# Mutating a helical minibinder against a Nocardia primase/polymerase domain protein

The target was a DNA primase/polymerase bifunctional N-terminal domain-containing protein from Nocardia, and the sequence used may represent one domain of it.

Target sequence: MFESCHTPNEVADVYRRKFGLPVELFDRRAFIATGDTVGAVLMPPPLGLRVKKAFSDEVSVPIIRHFPRGGHWIFLASRRGRVRNRAITALMRHDGTVLSPRTRVWLPMTDAGIEWTWFSPPHPGAVLPTLPLVMHTALAVIDQDEMSSSPALKR

The site ran along a helix near the target's C-terminus, with an arginine-rich stretch beside it and the tail of the chain at one end. A 65-residue minibinder lay across it with two helices.

Starting binder sequence: MKNLTKEEYKEKMERADKQLDEIRALRKKSEEKAEKDGLSEEEREEYKRMLKNGYKKLFDILKNN

Co-folded model of the target and the binder:
């Protein structure tokens, strides 16, 4: 992503021009402030992996992860559409959350990936999945897991 | 990636919600039957198959592009 970048400004310009992300700089680091256009969803890595796999490979689902040891994965999403309360509740019961507005989401600054890395990088020119789509996919995964744990249906 | 209109996204989400409600109703039915009468091995496997198919349909609704 950043082979020709030498400064934080050049990294931010790549995010803006190539990936269409509304990136800002603070203290030489790139971030997105969540708000009316871009939101973020935190998920534990096991849940996040299954949610990512439920999307077609052709869909750009940008996911940031902590390195070297797992914190929550951060899904970037457009805020277009309405999120159902049932999806929010289910996510929170499974240790996930939707980030509140005006939260800074720090982005990877190198391809080497030290502190923050792309588990799933954005695609050039691609649109983000909508927040409702990410949330409902998570709800479906969670609900399916709960079915597998049902005492009535457990082996 | 296909760009869906606002109405298409709403319809997609409504279909997904309806399918999830059907799955949950079926699961609740299996739990109530199990509590009241118990489930035979055949009944348990049949409920598992119906629920698996329900989730497959749900993920297909959500996956569309």
């Amino acid at each position: 992503m950043f082979e020709s970048c030498h400064t934080p400004n050049e990294v931010a310009d790549v995010y803006r021009r190539k990936f269409g992300l509304p990136v800002e700089l603070f203290d030489r680091r790139a971030f997105i402030a969540t708000g009316d256009t871009v939101g973020a969803v935190l998920m534990p890595p096991p849940l996040g992996l299954r949610v990512k796999k439920a999307f077609s490979d052709e869909v750009s689902v940008p996911i940031i992860r902590h390195f070297p040891r797992g914190g929550h994965w951060i899904f970037l999403a457009s805020r277009r559409g309405r999120v159902r309360n049932r999806a929010i509740t289910a996510l929170m019961r499974h240790d996930g959350t939707v980030l509140s507005p005006r939260t800074r989401v720090w982005l990877p600054m190198t391809d080497a990936g030290i502190e923050w890395t792309w588990f799933s990088p954005p695609h050039p020119g691609a649109v983000l999945p909508t927040l409702p789509l990410v949330m409902h996919t998570a709800l479906a995964v969670i609900d399916q897991d709960e079915m597998s744990s049902s005492p009535a249906l457990k082996r | 990636m296909k760009n869906l209109t606002k109405e298409e996204y709403k319809e997609k989400m409504e279909r997904a919600d309806k399918q999830l409600d059907e799955i949950r109703a079926l699961r609740k039915k299996s739990e109530e039957k199990a509590e009241k009468d118990g489930l035979s091995e055949e009944e348990r496997e049949e409920y598992k198959r119906m629920l698996k198919n329900g989730y497959k349909k749900l993920f297909d609704i959500l996956k569309n592009n």

The structures and binding effects described here are plausible, but all were computed rather than measured. Each trial mutated the incumbent, the best design up to that point, and was judged against it.

## Trial 1: Lys12→Leu/Arg44→His

Lys12, in the binder's first helix, only grazed target Leu133. Arg44, in the second, lay against target Leu153 and Arg155 and hydrogen-bonded to the latter's backbone. The pair was computed to be unfavorable and was dropped. The variant could not be placed reliably on the target, and neither mutation could be blamed individually.

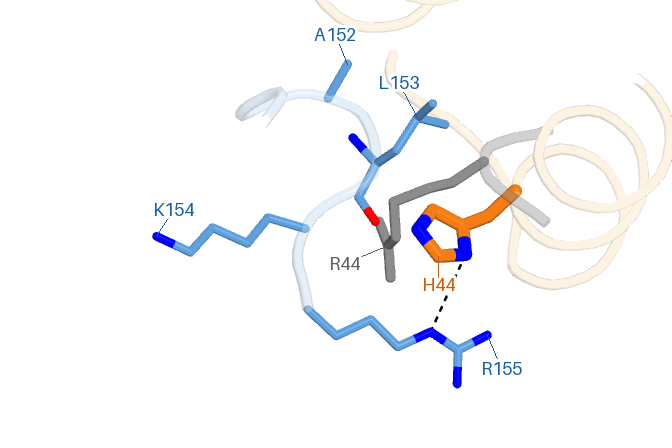
Arg44→His, with the old side chain gray, the new one orange, and target Ala152 through Arg155 blue. In every panel, a dashed line is a polar contact in that particular model; only those that persist from model to model count as bonds in the text.

## Trial 2: Leu20→Glu

Leu20, in the first helix, rested on target Leu139 and Asp143. Glutamate here was computed to be strongly unfavorable, and no dependable binding mode emerged. It probably removed a nonpolar contact while bringing a negative charge up against the aspartate.

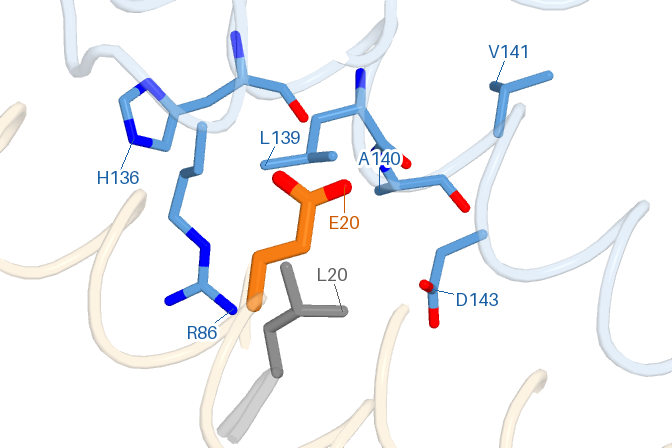
Leu20→Glu overlaid on the earlier pose, near target Arg86, Leu139 and Asp143.

## Trial 3: Ala16→Phe

Ala16, in the first helix, made no consistent contact with the target. The mutation was computed to be favorable, and the variant became the incumbent. The new ring packed against target His136, Leu139 and Ala140, apparently covering surface that a methyl group could not reach. Elsewhere, binder Asn3 gained a hydrogen bond to target Arg80 and binder Leu62 reached target Thr137, while binder Asp17 lost its hydrogen bond to His136.

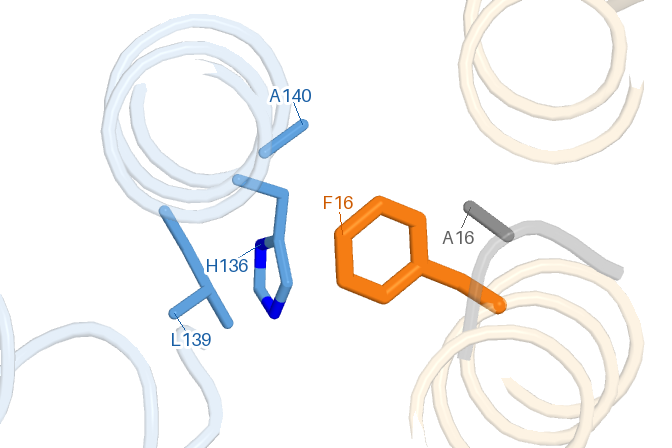
Ala16→Phe beside target His136, Leu139 and Ala140.

## Trial 4: Arg44→Tyr

Binder Arg44 now hydrogen-bonded to the backbone of target Ala152 and leaned on Leu153 and Arg155, close to the latter's positive charge. Tyrosine was computed to be unfavorable by a wide margin, leaving the complex poorly defined. Relieving the like-charge pairing was evidently not enough. As histidine had hinted, a rigid ring may fit the target's tail less well than a flexible chain.

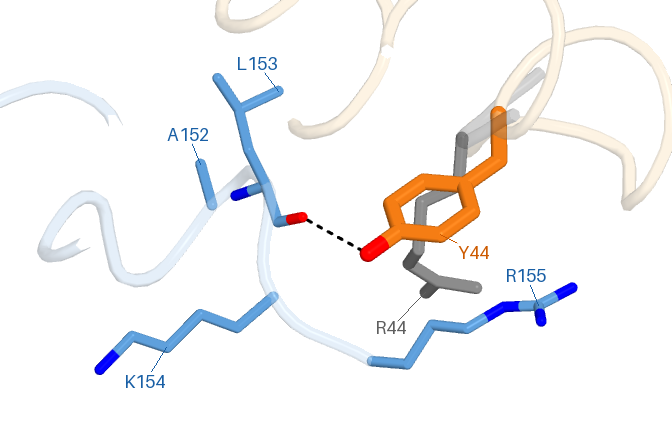
Arg44→Tyr with target Ala152, Leu153, Lys154 and Arg155.

## Trial 5: Ile23→Arg

Ile23, in the first helix, made only glancing contact with target Asp143. Its replacement was computed to be highly unfavorable. No trustworthy pose resulted, and so slight an original contact does not explain the loss. One possibility is that another arginine crowded the charges of binder Arg24 and Arg27, which already engaged Asp143.

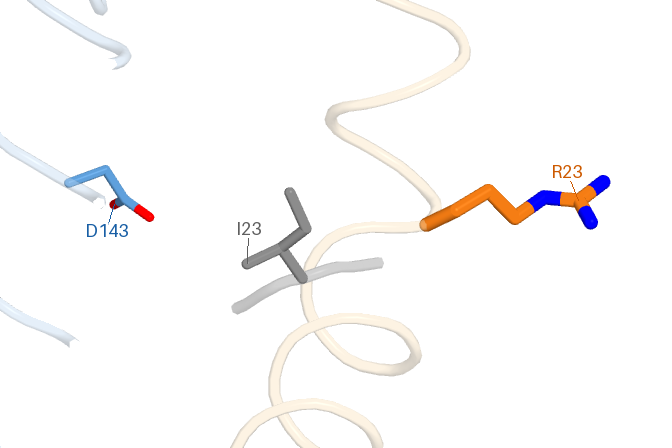
Ile23→Arg superimposed on the earlier pose, with target Asp143.

## Trial 6: Tyr9→Phe

Tyr9, early in the first helix, sat against target Thr130. Removing its hydroxyl was computed to be neutral, so the incumbent kept tyrosine. The phenylalanine touched target Pro132 instead, and binder Met1 lost contact with target Pro129. The hydroxyl seemed to contribute little.

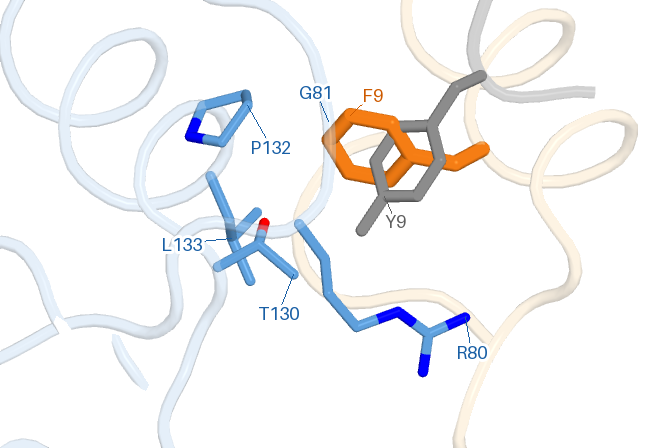
Tyr9→Phe among target Arg80, Thr130 and Pro132.

## Trial 7: Arg27→Met

From the first helix, Arg27 formed a salt bridge with target Asp143, hydrogen-bonded to its backbone and lay against target Met147. Methionine was computed to be strongly unfavorable, and the binder's placement became uncertain. It could mimic arginine's aliphatic stem but not its charged tip, so losing the polar interactions with Asp143 was the likely cost.

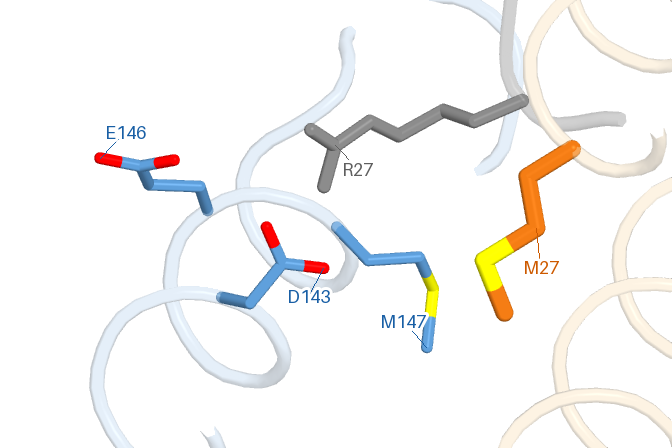
Arg27→Met overlaid on the earlier pose, near target Asp143, Glu146 and Met147.

## Trial 8: Tyr55→Lys

Tyr55, in the second helix, nestled among target Asp143, Gln144 and Met147, hydrogen-bonding to the aspartate's side chain and backbone. This mutation was computed to be very unfavorable and gave no reliable complex. Although lysine could in principle pair with aspartate, it presumably could not replace a broad ring carrying a well-positioned hydroxyl.

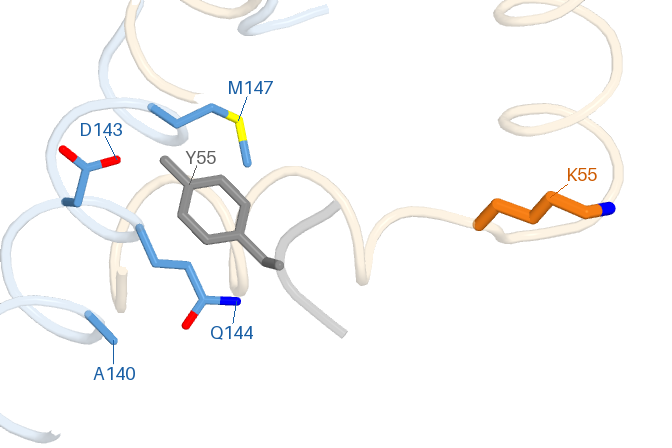
Tyr55→Lys set on the earlier pose, with target Asp143, Gln144 and Met147.

## Trial 9: Met13→Phe

Met13, a helical turn from binder Phe16, touched target His136. Phenylalanine was computed to be favorable and was carried forward. It kept the His136 contact and also reached target Arg84 and Pro132, suggesting that a flat ring better spanned the gap between the target's helix and its arginine-rich loop.

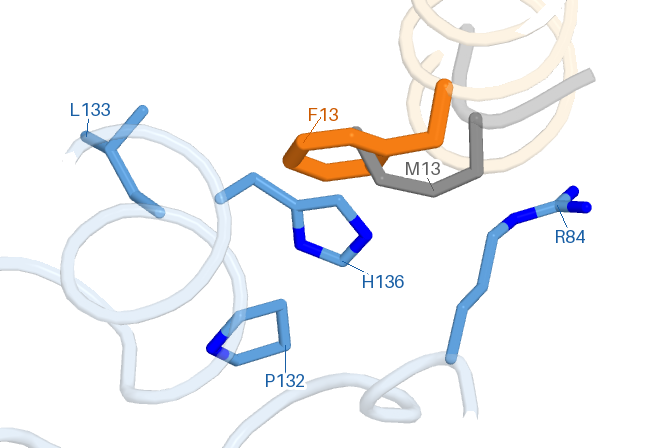
Met13→Phe with target Arg84, Pro132, Leu133 and His136.

## Trial 10: Phe13→Met/Glu31→Lys

Binder Phe13 contacted target Arg84, Pro132 and His136, while Glu31, farther along the same helix, hydrogen-bonded to target Ser150. Together the mutations were computed to be unfavorable, and the incumbent stood. Met13 retained only His136 and Lys31 found no steady partner, although binder Arg27 gained a salt bridge with target Glu146. Undoing the previous trial probably explained at least part of the loss, and the lysine's share was unresolved.

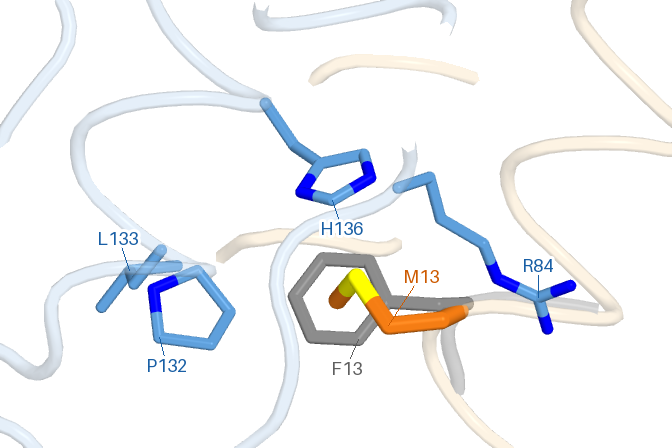
Phe13→Met near target Arg84, Pro132 and His136.

## Trial 11: Lys10→Glu/Glu14→Asp

Lys10 and Glu14, a turn apart in the first helix, each just brushed target Arg84. The combination was computed to be favorable, and both mutations entered the incumbent. Glu10 formed salt bridges with target Arg82 and Arg84, and Asp14 also paired with Arg84. The binder's backbone at positions 10 and 13 hydrogen-bonded to that arginine too. Better charge complementarity with the loop was the likely reason, though this trial could not divide the credit.

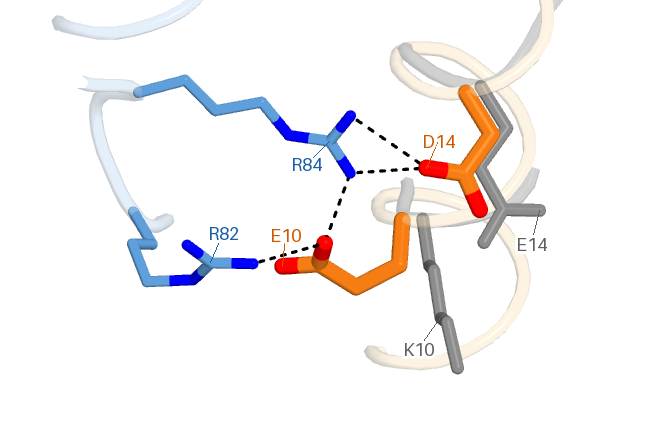
Lys10→Glu/Glu14→Asp with target Arg82 and Arg84.

## Trial 12: Phe16→Tyr/Phe59→Glu

Binder Phe16 covered target His136, Leu139 and Ala140, and Phe59, in the second helix, covered target Ala54, Ala140 and Val141. The double mutation was computed to be strongly unfavorable, with no well-defined pose. A carboxylate on the nonpolar patch beneath Phe59 seemed the more obvious liability, but the added hydroxyl at position 16 was not tested alone and may also have mattered.

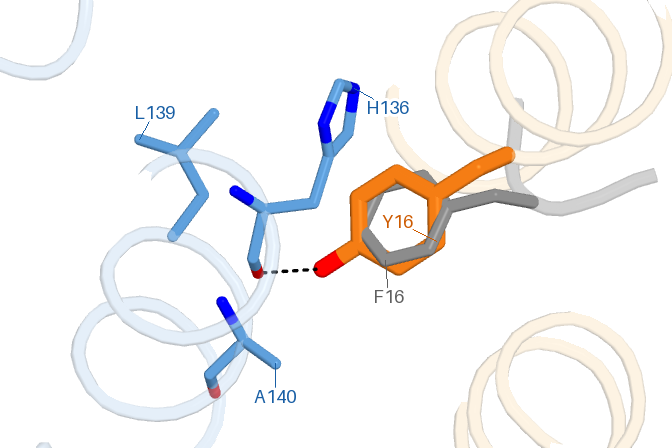
Phe16→Tyr beside target His136, Leu139 and Ala140.

## Trial 13: Arg24→Met/Arg44→Ala

Arg24, in the first helix, formed a salt bridge with target Asp143 while lying near the like charge of target Arg86. Binder Arg44 rested on target Leu153. Replacing both was computed to be unfavorable. Met24 scarcely reached Arg86 or Asp143, and Ala44 only grazed Leu153. The lost salt bridge and packing probably outweighed any relief of repulsion, though their separate costs were unknown.

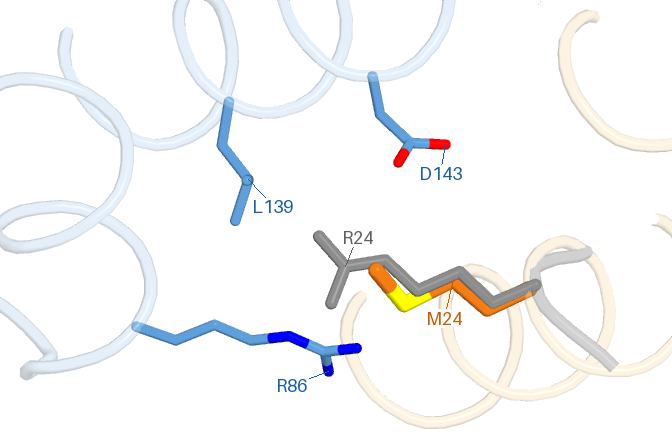
Arg24→Met with target Arg86, Leu139 and Asp143.

## Trial 14: Phe13→Tyr

Binder Phe13 lay against target Arg84, Pro132 and His136, with its backbone hydrogen-bonded to Arg84. Tyrosine was computed to make essentially no difference, and phenylalanine stayed. The contacts were all preserved, implying that the ring did the work and the hydroxyl was merely tolerated.

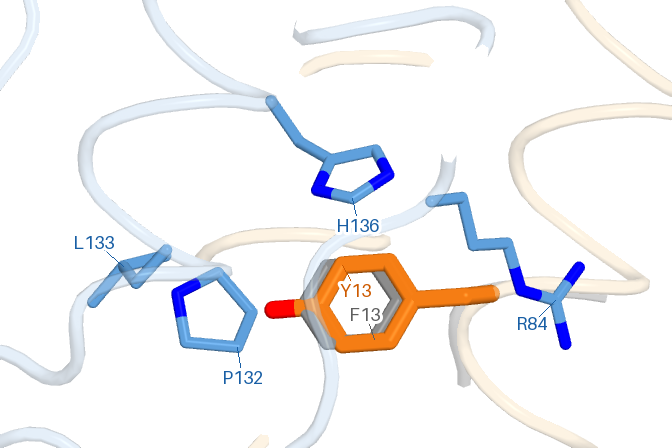
Phe13→Tyr among target Arg84, Pro132, Leu133 and His136.

## Trial 15: Glu10→Phe

Binder Glu10 paired with target Arg82 and Arg84, and its backbone hydrogen-bonded to Arg84. The exchange was computed to be unfavorable. Phe10 made only marginal contact with Arg84, and binder Phe13 no longer packed against that residue. This supported the idea that the acid at position 10 helped hold the loop's arginines against the binder.

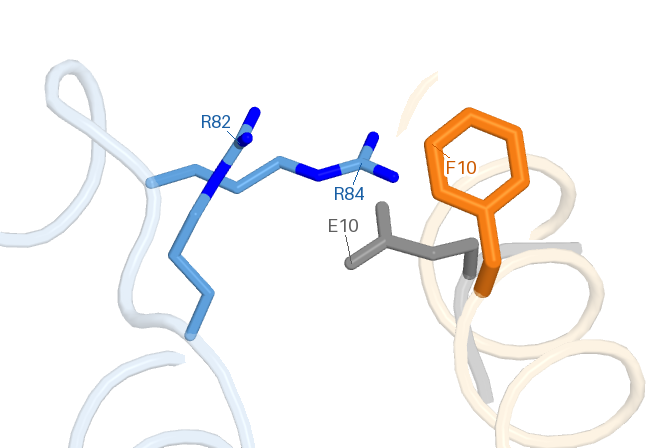
Glu10→Phe near target Arg82 and Arg84.

## Trial 16: Asn3→Asp/Lys48→Val

Asn3, in the binder's N-terminal loop, by now only skimmed target Arg80. Lys48, in the second helix, lay on target Leu153 and hydrogen-bonded to its backbone. The net effect was computed to be neutral, and neither mutation was kept. Asp3 formed a salt bridge with Arg80, while Val48 preserved the packing but lost the hydrogen bond. A gain may have offset a loss, or both may have been minor.

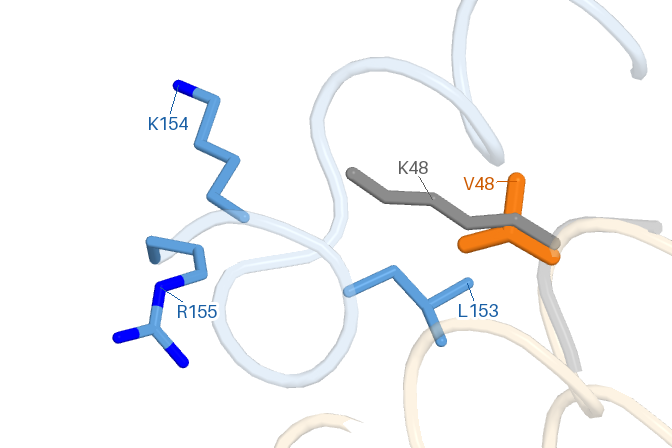
Lys48→Val with target Leu153, Lys154 and Arg155.

## Trial 17: Tyr9→Met

Binder Tyr9 still rested on target Thr130. Methionine was computed to be favorable and joined the incumbent. It settled against target Arg80 and Gly81, and binder Phe13 picked up contact with target Leu133. Since phenylalanine here had changed little, a flexible chain perhaps followed the loop more closely than either ring could.

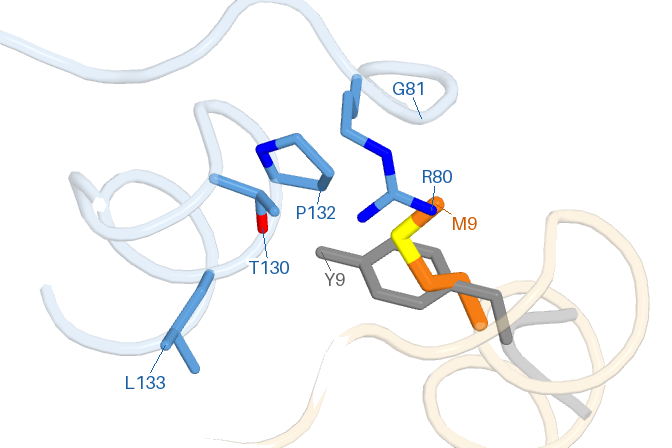
Tyr9→Met among target Arg80, Gly81, Thr130 and Leu133.

## The design with Tyr9→Met/Lys10→Glu/Met13→Phe/Glu14→Asp/Ala16→Phe

This last incumbent was the best design overall. It was computed to be far more favorable than the start, with a confidently predicted interface, and all its mutations lay in the first helix.

Final binder sequence: MKNLTKEEMEEKFDRFDKQLDEIRALRKKSEEKAEKDGLSEEEREEYKRMLKNGYKKLFDILKNN

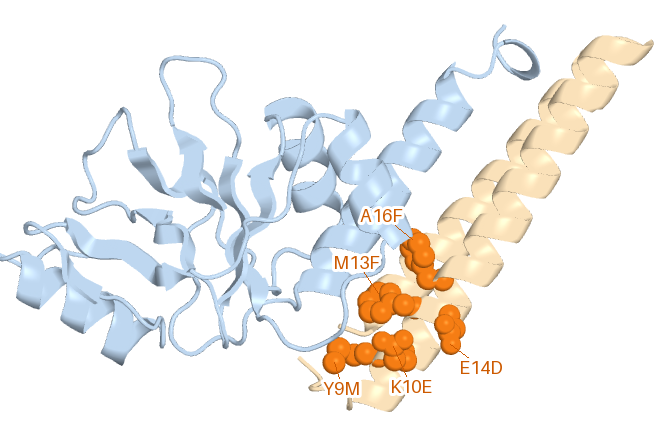
The whole final complex, with the target pale blue, the binder pale orange, and side chains that differ from the start as orange spheres.

## What this target wants from a binder

Along the target helix, the predictions favored broad nonpolar coverage. That meant phenylalanine or tyrosine at binder position 13 against target Pro132 and His136, phenylalanine at 16 over His136, Leu139 and Ala140, and leucine at 20. Binder Leu58, Phe59 and Leu62 completed this surface, though none was tested alone.

Facing the arginine-rich stretch, they favored methionine at binder position 9 and acids at 10 and 14 for target Arg82 and Arg84, with binder Asp17 and Asp21 extending the pattern to target Arg86. Around target Asp143 and Met147, they favored keeping binder Tyr55 and Arg27, although the latter retained only its Met147 contact in the final model. Binder Ile23 and Arg44 were also best left in place, as probably was Arg24, which paired with Asp143.

The predictions argued against acids in the nonpolar face, rings at binder positions 10 and 44, and positive charge at 23 or 55, however inviting the nearby target aspartate might look.